# Residue swaps in a nanobody designed against an ArsR family regulator

The target was an ArsR family transcriptional regulator from Micrococcaceae.

Target sequence: MNGPTDAVREQLIFAALSDTTRRRMLKLLGENASSASRLSSPLGISRQAVAKHLLILVDAGLARRRRNGREIVFELVAHGLDTATTYIKSLEPVMGD

Starting nanobody (VHH), numbered sequentially along the chain: DVQLVESGGGLVQAGGSLRLSCAASGFTLRDYVMYWGRQAPGKGREWVSGIYELLNITYYADSVKGRFTISRDNAKNTLYLQMNNLKPEDTALYYCARYDADTNYLDYWGQGTQVTVSS

The predicted pose of the binder on its target:
Amino acid sequence: MNGPTDAVREQLIFAALSDTTRRRMLKLLGENASSASRLSSPLGISRQAVAKHLLILVDAGLARRRRNGREIVFELVAHGLDTATTYIKSLEPVMGD
Amino acid sequence: DVQLVESGGGLVQAGGSLRLSCAASGFTLRDYVMYWGRQAPGKGREWVSGIYELLNITYYADSVKGRFTISRDNAKNTLYLQMNNLKPEDTALYYCARYDADTNYLDYWGQGTQVTVSS
């Protein structure tokens, strides 16, 4: 059992998803891997603010850095949201007949 | 090099208080999820508390809620654990650790500081 790392990861995922900008950022990254510079314009915030949001996504295991030549690009982590999806599905009510 | 050094442990009577410190070097505490964990003799490791400043999140194990407080001092790059109303079952080696998001494991921890609570 990994103990607090699993519990903290789960809370970080839901905290990451609670912010509108981070949800929009995740959608953009789902279309293409991107850099902090390229995400700034469509999100309407500074490159520094984008970098902070990206670090939060990385720490939640939802995004990862990849070096592409001289630049750092961010991409979605496959199955990074599985914990959240599973939890949400577990809340669906069971209907009796 | 990344290094974590715990201090502030000792012998204390039940009901007493201690403040543990974890001095970090080689990295900036505020950028990482940080934990306090403990290990009692003959028992497995138990997480105690965690902190992530970027989201202003703190965690406490149920066994320590209301008694322990995690905090940090950015200027000193030091993590703290304030332990109040100590009980004999809090006796353990206390260590701080850094979370590595890439591996989903703790990648660095210190040698620990012993806390012994007598009845």

None of these binders was made or assayed; all structures and binding effects are predictions.

## Round 1

In the D31H, L55E, I57V, Y99D variant, predicted recognition of the target was far poorer than in the starting design, which remained the template for further swaps. Originally, binder Leu55 and Ile57 in CDR2 rested on target Ile56 and Gln11, respectively, while Asp31 in CDR1 only grazed the surface. Tyr99 in CDR3 touched target Thr5 and hydrogen-bonded to Arg9. The variant could not be placed reliably, so any cost of charging these contact positions remained an inference.

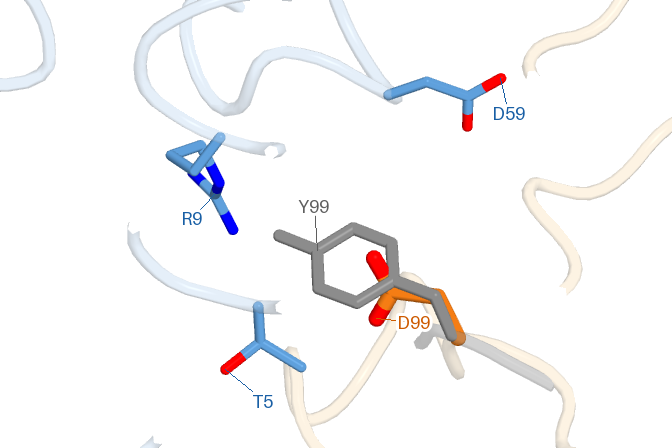
Y99D, with the variant laid onto the template's pose, showing the old side chain in gray, the new one in orange and target Thr5, Arg9 and Asp59 in blue. Dashes in these pictures mark polar contacts in a single prediction; the discussion ignores those that don't recur across predictions.

## Round 2

Y52I and L55F, both in CDR2, gave a binder predicted to bind more weakly than the template. Binder Tyr52 had lain against target Leu12 and Asp59 and hydrogen-bonded to the latter. Isoleucine cannot make that bond, and phenylalanine may have been too bulky beside target Ile56, but no dependable model was available to check either idea.

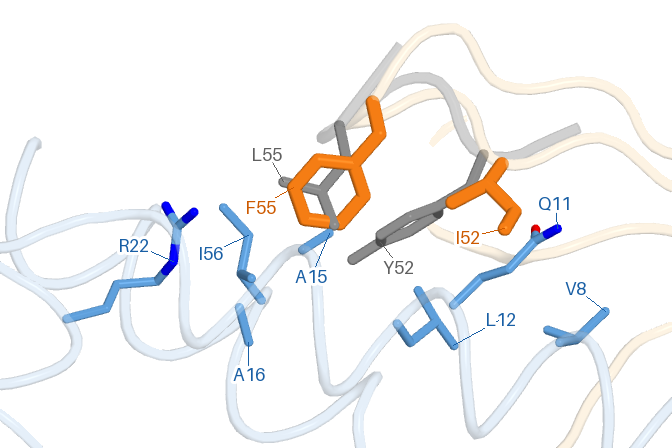
L55F and Y52I near target Leu12, Ala15 and Ile56.

## Round 3

Y35F, L54M, I57H and A101K were flagged as probably giving looser modelled binding than the template. Binder Tyr35 had contacted target Pro4 and Val8, and binder Leu54 had met target Leu55 and Ile56. Binder Ile57 and Ala101 had touched target Gln11 and Asp59, respectively. The variant's orientation was uncertain, leaving the loss unexplained.

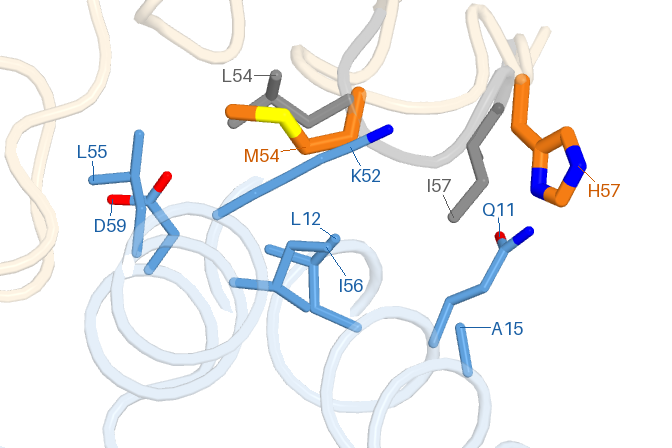
L54M and I57H, laid onto the template's pose, with target Gln11, Leu12, Leu55 and Ile56.

## Round 4

Computation for Y105A and D107A, both in CDR3, gave much tighter binding, and the variant became the template. Binder Tyr105 had leaned on target Asn2, whereas the alanine only brushed target Thr5; position 107 had no stable contact before or after. The gains lay elsewhere, as binder Asp31, Val33 and Asn104 settled against target Leu55, Leu12 and Thr5, respectively. Removing a ring and a charge may have let the loops seat better, although the two contributions could not be separated.

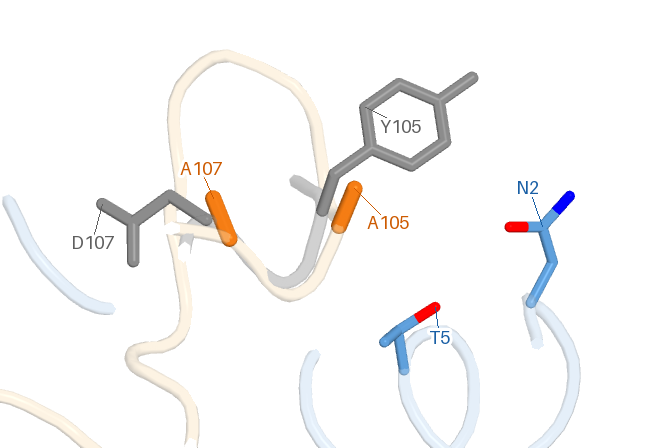
Y105A and D107A with target Asn2 and Thr5.

## Round 5

V33I, I57L and Y59F were evaluated together, and the predicted effect on binding was favorable; all three were carried forward. Binder position 33 stayed on target Leu12, and binder Leu57 reached that residue in addition to Gln11. Binder Tyr59 had lacked a persistent contact in the template, but Phe59 covered target Val8, Gln11 and Leu12. The binder shifted, picking up target Ala15 and Val58 while its residues 31, 35 and 47 gave up contacts. Fuller nonpolar coverage of the helix around target Leu12 plausibly explained the gain.

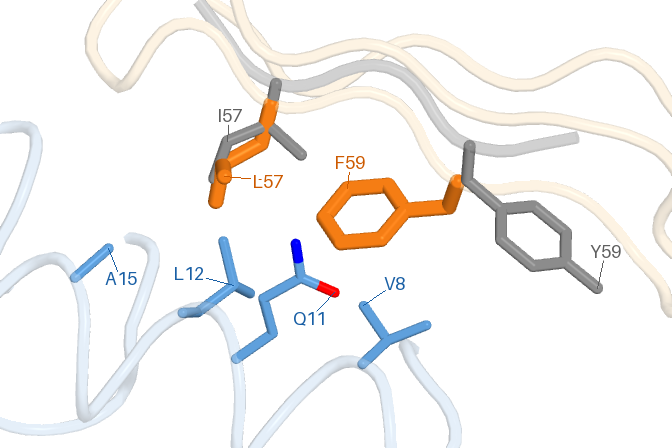
I57L and Y59F beside target Val8, Gln11, Leu12 and Ala15.

## Round 6

In the L54M, F59L variant, computed recognition was far poorer than in the template. The binder moved, and its Met54 reached target Lys52 and Leu55 as well as the existing partner, Ile56. Binder Leu59 kept target Val8 and Gln11 but lost Leu12. The methionine's wider reach may have failed to make up for the missing ring, or may itself have disturbed the fit.

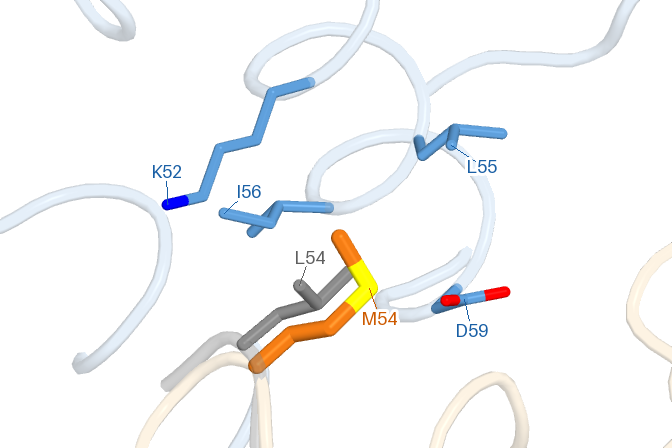
L54M among target Lys52, Leu55, Ile56 and Asp59.

## Round 7

With D31L, Y32H, N104D and L106I, the binder was predicted to bind more strongly than the template, and replaced it. Binder Asn104 had made a backbone hydrogen bond with target Gly3 and another hydrogen bond to Arg9; Asp104 instead formed a salt bridge with that arginine. Little else changed at the swapped sites: binder Leu31 remained peripheral, His32 had no lasting contact, and Ile106 stayed on target Met1. Charge pairing was thus the likeliest explanation, though it was not isolated.

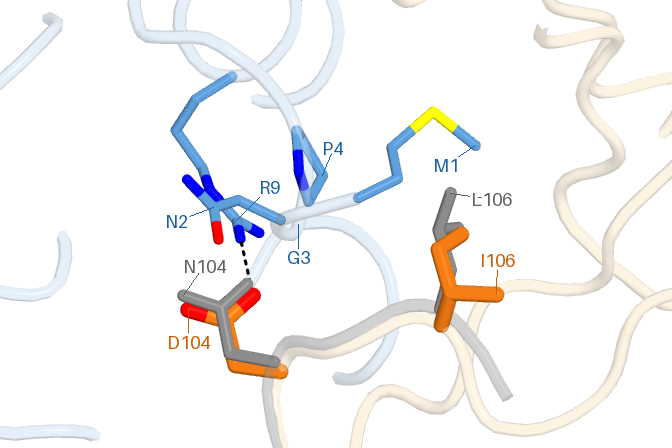
N104D and L106I with target Met1, Gly3, Pro4 and Arg9.

## Round 8

The prediction flagged L31W, L55Y and D104L as probably much looser than the template. Leucine at binder position 104 could not keep the salt bridge to target Arg9. Binder Leu55 had fitted against target Ala15 and Ile56, where tyrosine may have been crowded, while binder Leu31 had hardly engaged the target. No trustworthy placement emerged for the new side chains.

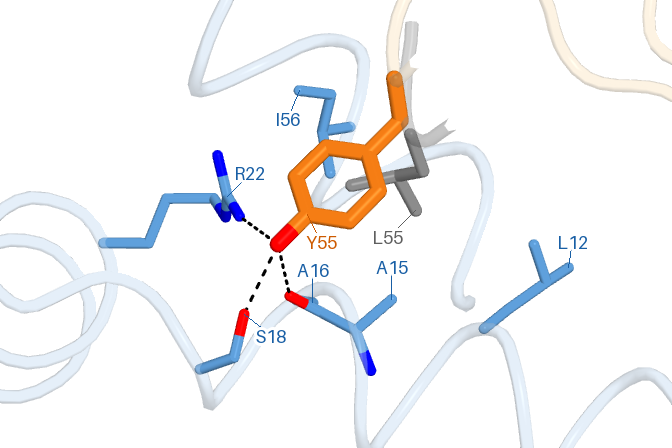
L55Y near target Ala15, Ala16, Arg22 and Ile56.

## Round 9

Much weaker binding was computed for L57H and A105W. Binder His57 touched target Ala15 in place of Gln11 and Leu12, the leucine's partners. Binder Trp105 merely skimmed target Asn2, much as the alanine had skimmed Gly3. The more polar histidine seemed to suit the helix face poorly, and the tryptophan added bulk with little contact in return.

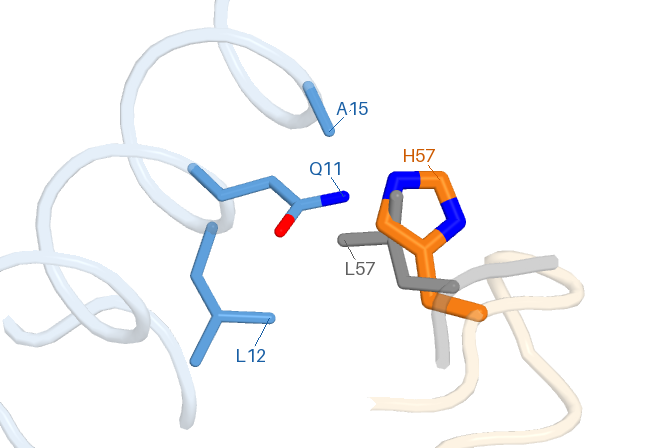
L57H beside target Gln11, Leu12 and Ala15.

## Round 10

L55P, L57I, F59P and D104I were assessed for their effect on binding, and the computed call was strongly unfavorable. Binder Pro55 scarcely reached target Ala15 and Ile56. Binder Ile57 moved to target Ala15, and binder Pro59 retained only target Val8. In the rearranged complex, binder Ile104 traded the salt bridge for contacts with target Ala51, Leu55 and Phe74. These apparently did not offset the withdrawal of binder residues 33, 57 and 59 from target Leu12; the prolines may also have strained CDR2.

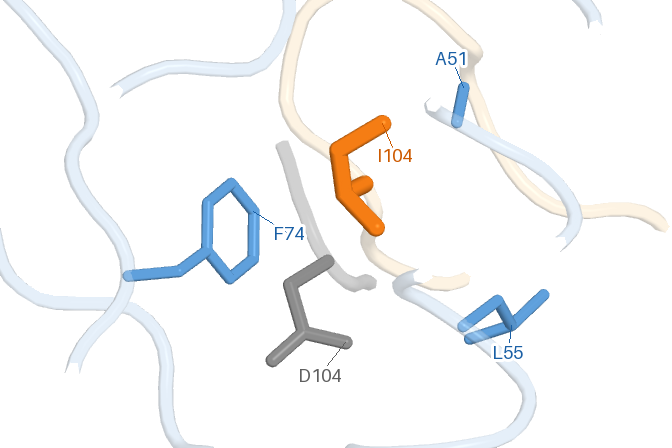
D104I, with the template laid onto the new pose, near target Ala51, Leu55 and Phe74.

## Round 11

In the Y35Q, L57D, F59Y, A97V variant, recognition was predicted to be far poorer than in the template. Binder Tyr35 and Ala97 had made only glancing contacts, whereas Leu57 and Phe59 had both covered target Gln11 and Leu12. A carboxylate and a hydroxyl would probably be costly to bury there, but the modelled complex was too uncertain to confirm this.

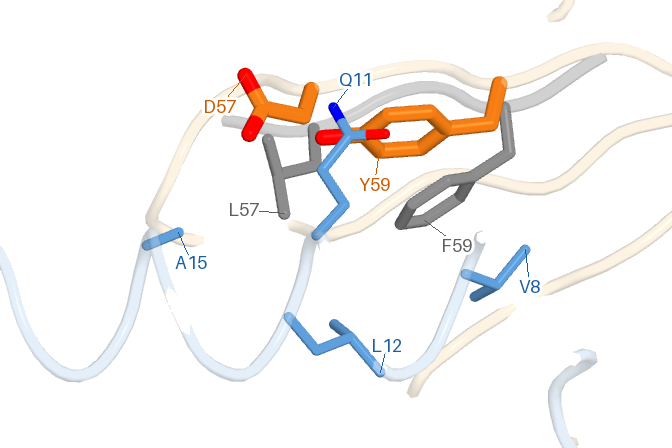
F59Y and L57D, laid onto the template's pose, with target Val8, Gln11, Leu12 and Ala15.

## Round 12

The binder carrying L54Y and A101R was expected to bind more weakly than the template. Binder Ala101 had touched target Val58; the arginine added target Leu55 and a salt bridge with Asp59, but also approached the like-charged Arg65. Binder Tyr54 exchanged target Leu55 for Lys52 while keeping Ile56. Meanwhile, binder Ile33 left target Leu12, and binder Tyr99 lost its hydrogen bond to target Arg9. Repulsion and these losses may have outweighed the new ion pair.

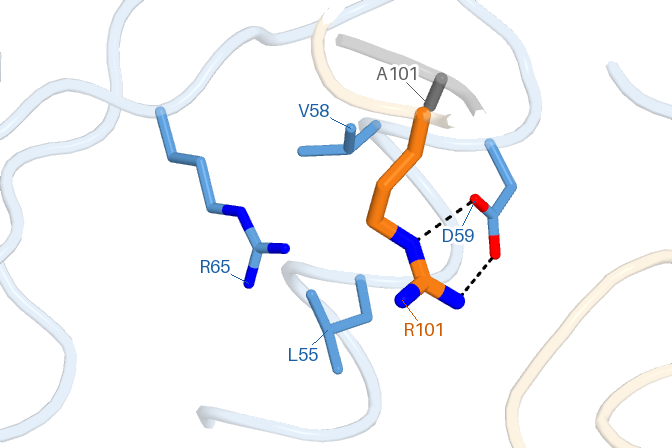
A101R among target Leu55, Val58, Asp59 and Arg65.

## Round 13

L55E, F59L, Y99A and D104Q were flagged in the calculation as probably binding far more loosely. Binder Glu55 and Ala99 no longer held the target, and binder Leu59 lost target Gln11. Binder Gln104 hydrogen-bonded to the backbone of target Val58 and Asp59, so the links from both positions 99 and 104 to target Arg9 were gone. The binder repositioned, and its Tyr52 lost the hydrogen bond to target Asp59. New contacts near the target's N-terminus seemed a poor substitute.

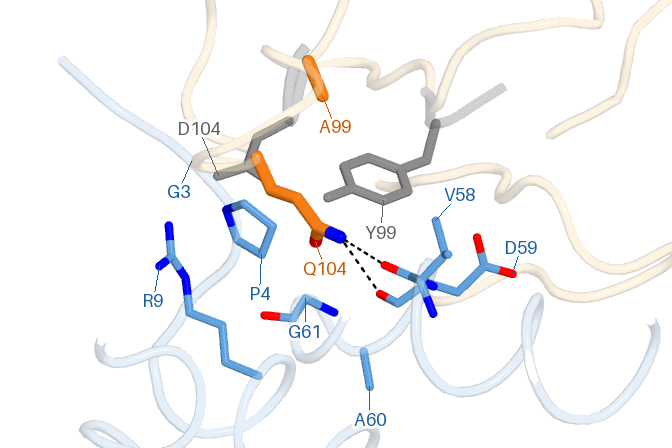
D104Q and Y99A with target Gly3, Pro4, Arg9, Val58 and Asp59.

## Round 14

Computation for L57I and D104G indicated weaker binding. Binder Ile57 kept target Gln11 but not Leu12, as in the starting design, suggesting that leucine's branching gave the better reach. Binder Gly104 had no side chain to pair with target Arg9, and binder Phe59 slipped off target Gln11. Either swap could have accounted for the decline.

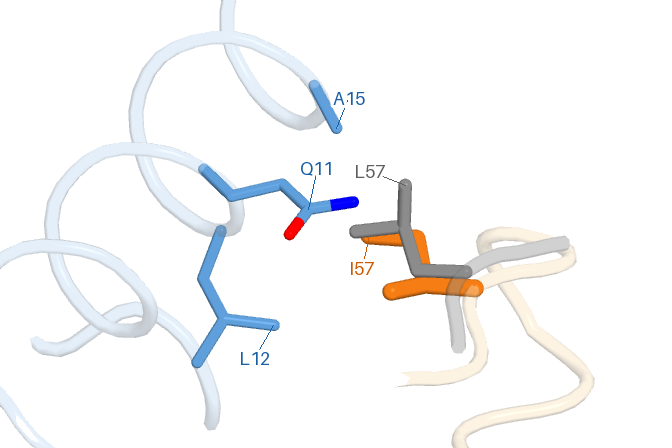
L57I beside target Gln11, Leu12 and Ala15.

## Round 15

I33M and F59Y were evaluated, and the predicted effect on binding was unfavorable. Binder Met33 preserved the contacts with target Leu12 and Asp59, but binder Tyr59 held only target Val8, giving up Gln11 and Leu12. Together with round 5, this suggested that the hydroxyl hindered seating of the ring, although position 33 changed in both rounds.

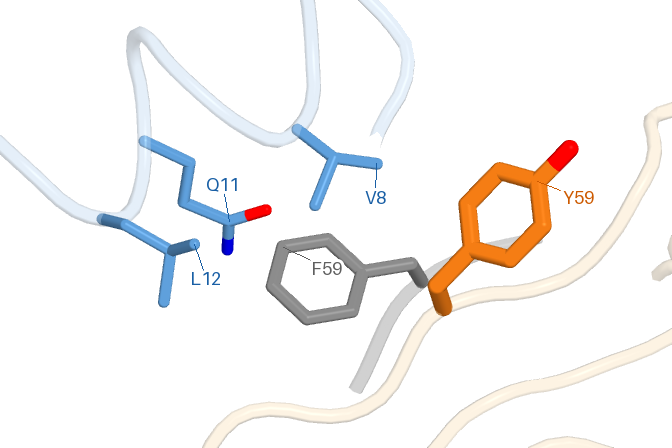
F59Y beside target Val8, Gln11 and Leu12.

## Round 16

In the Y52W, L54D, F59T variant, modelled recognition was far poorer than in the template. The swaps removed the binder hydroxyl bonded to target Asp59, put a charge where leucine had met target Leu55 and Ile56, and took away the ring over target Val8 and Leu12. Each was a plausible liability, but no convincing arrangement of the complex was found.

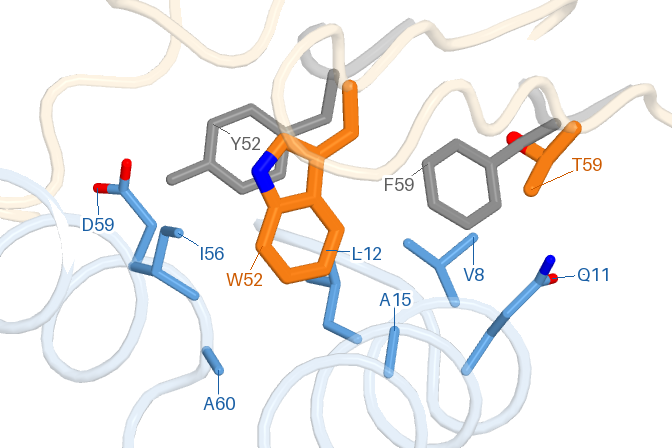
Y52W and F59T, laid onto the template's pose, with target Val8, Gln11, Leu12 and Asp59.

## Round 17

Y52I, L55N and I106V yielded a binder predicted to bind much more weakly than the template. Binder Leu55 had contacted target Ala15 and Ile56, an unpromising site for a polar amide, and binder Ile106 had met target Met1. The new contacts could not be established. As in rounds 2 and 16, replacing binder Tyr52 coincided with an unreliable model, hinting at an anchoring role, though it was never swapped alone.

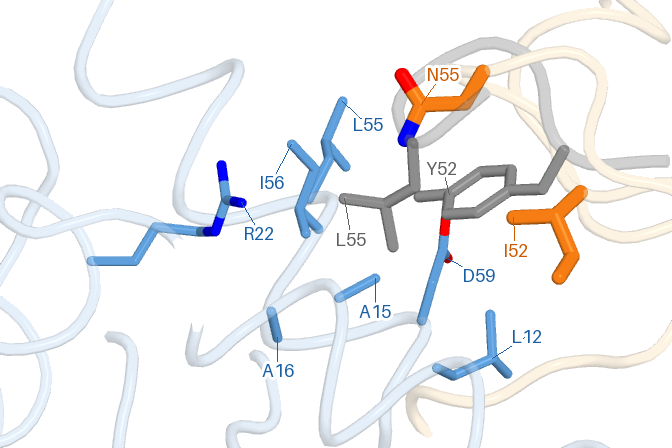
Y52I and L55N near target Leu12, Ala15, Ile56 and Asp59.

## Round 18

The prediction marked L57T, F59L and I106Y as probably far looser than the template. Binder Thr57 only grazed target Gln11, and neither it nor binder Leu59 reached target Leu12. Binder Tyr106 lay on target Gly3 and Pro4 instead of Met1, while binder Tyr99 lost its contact with that glycine. Thinner coverage of target Leu12 again offered a reasonable explanation.

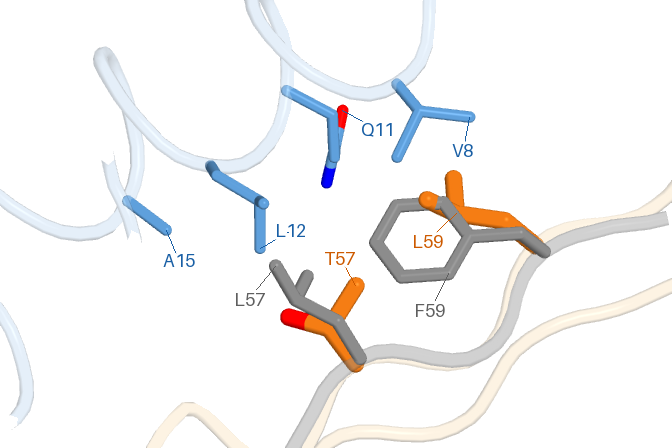
F59L and L57T beside target Val8, Gln11, Leu12 and Ala15.

## Round 19

For L31I and F59T, computed binding was much weaker, and the template was kept. Binder position 31 was marginal with either side chain. Binder Thr59, however, made only fleeting contact with target Val8 and Gln11, where phenylalanine had covered both along with Leu12. The small, polar replacement for the ring was therefore the more likely cause.

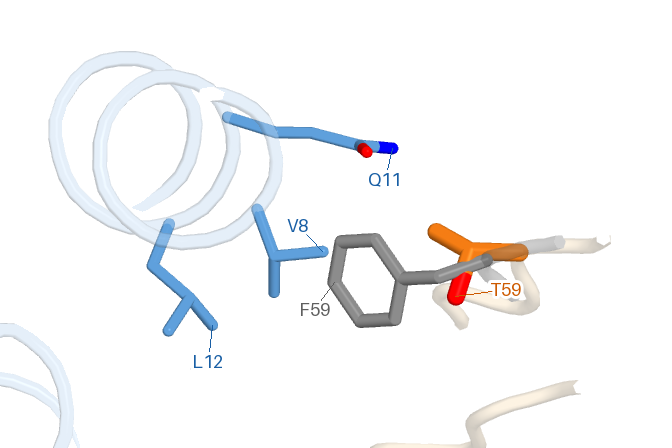
F59T beside target Val8, Gln11 and Leu12.

## Final design and target preferences

The best design was the round 7 template, predicted to bind far better than the start. It carried D31L, Y32H, V33I, I57L, Y59F, N104D, Y105A, L106I and D107A.

Final sequence: DVQLVESGGGLVQAGGSLRLSCAASGFTLRLHIMYWGRQAPGKGREWVSGIYELLNLTFYADSVKGRFTISRDNAKNTLYLQMNNLKPEDTALYYCARYDADTDAIAYWGQGTQVTVSS

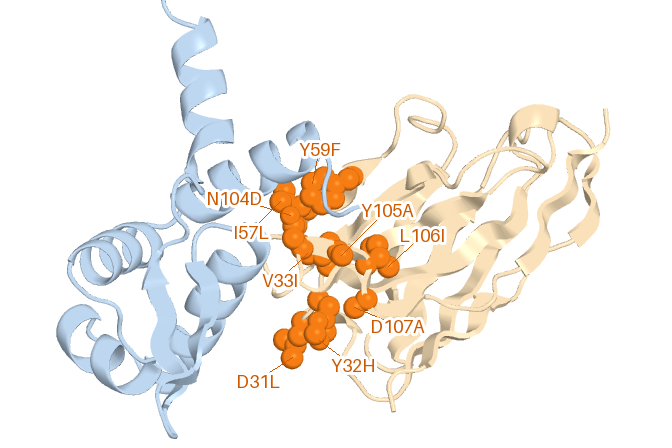
The whole final complex, with the target in pale blue, the binder in pale orange and side chains that differ from the start as orange spheres.

Because swaps always came in groups, preferences at single positions were inferred. The predictions favored nonpolar coverage of the target helix bearing Val8, Gln11 and Leu12, supplied by binder Phe59, Leu57 and Ile33 with help from framework Trp47. Alongside, they favored leucines at binder positions 54 and 55 against the patch formed by target Ala15, Leu55 and Ile56.

The favored polar contacts were a hydrogen bond from binder Tyr52 to target Asp59, and a hydrogen bond and salt bridge from binder Tyr99 and Asp104, respectively, to target Arg9. Binder Asp102 also paired with target Arg65, but was never varied. The best-ranked CDR3 had small alanines at 101, 105 and 107, with Ile106 on target Met1.

The predictions disfavored variants that replaced binder Tyr52 or Phe59, put polar residues or proline into the nonpolar CDR2 positions, gave up the links to target Arg9, or placed a positive charge at binder position 101 near target Arg65. New contacts elsewhere did not rescue predicted binding when coverage of target Leu12 was reduced.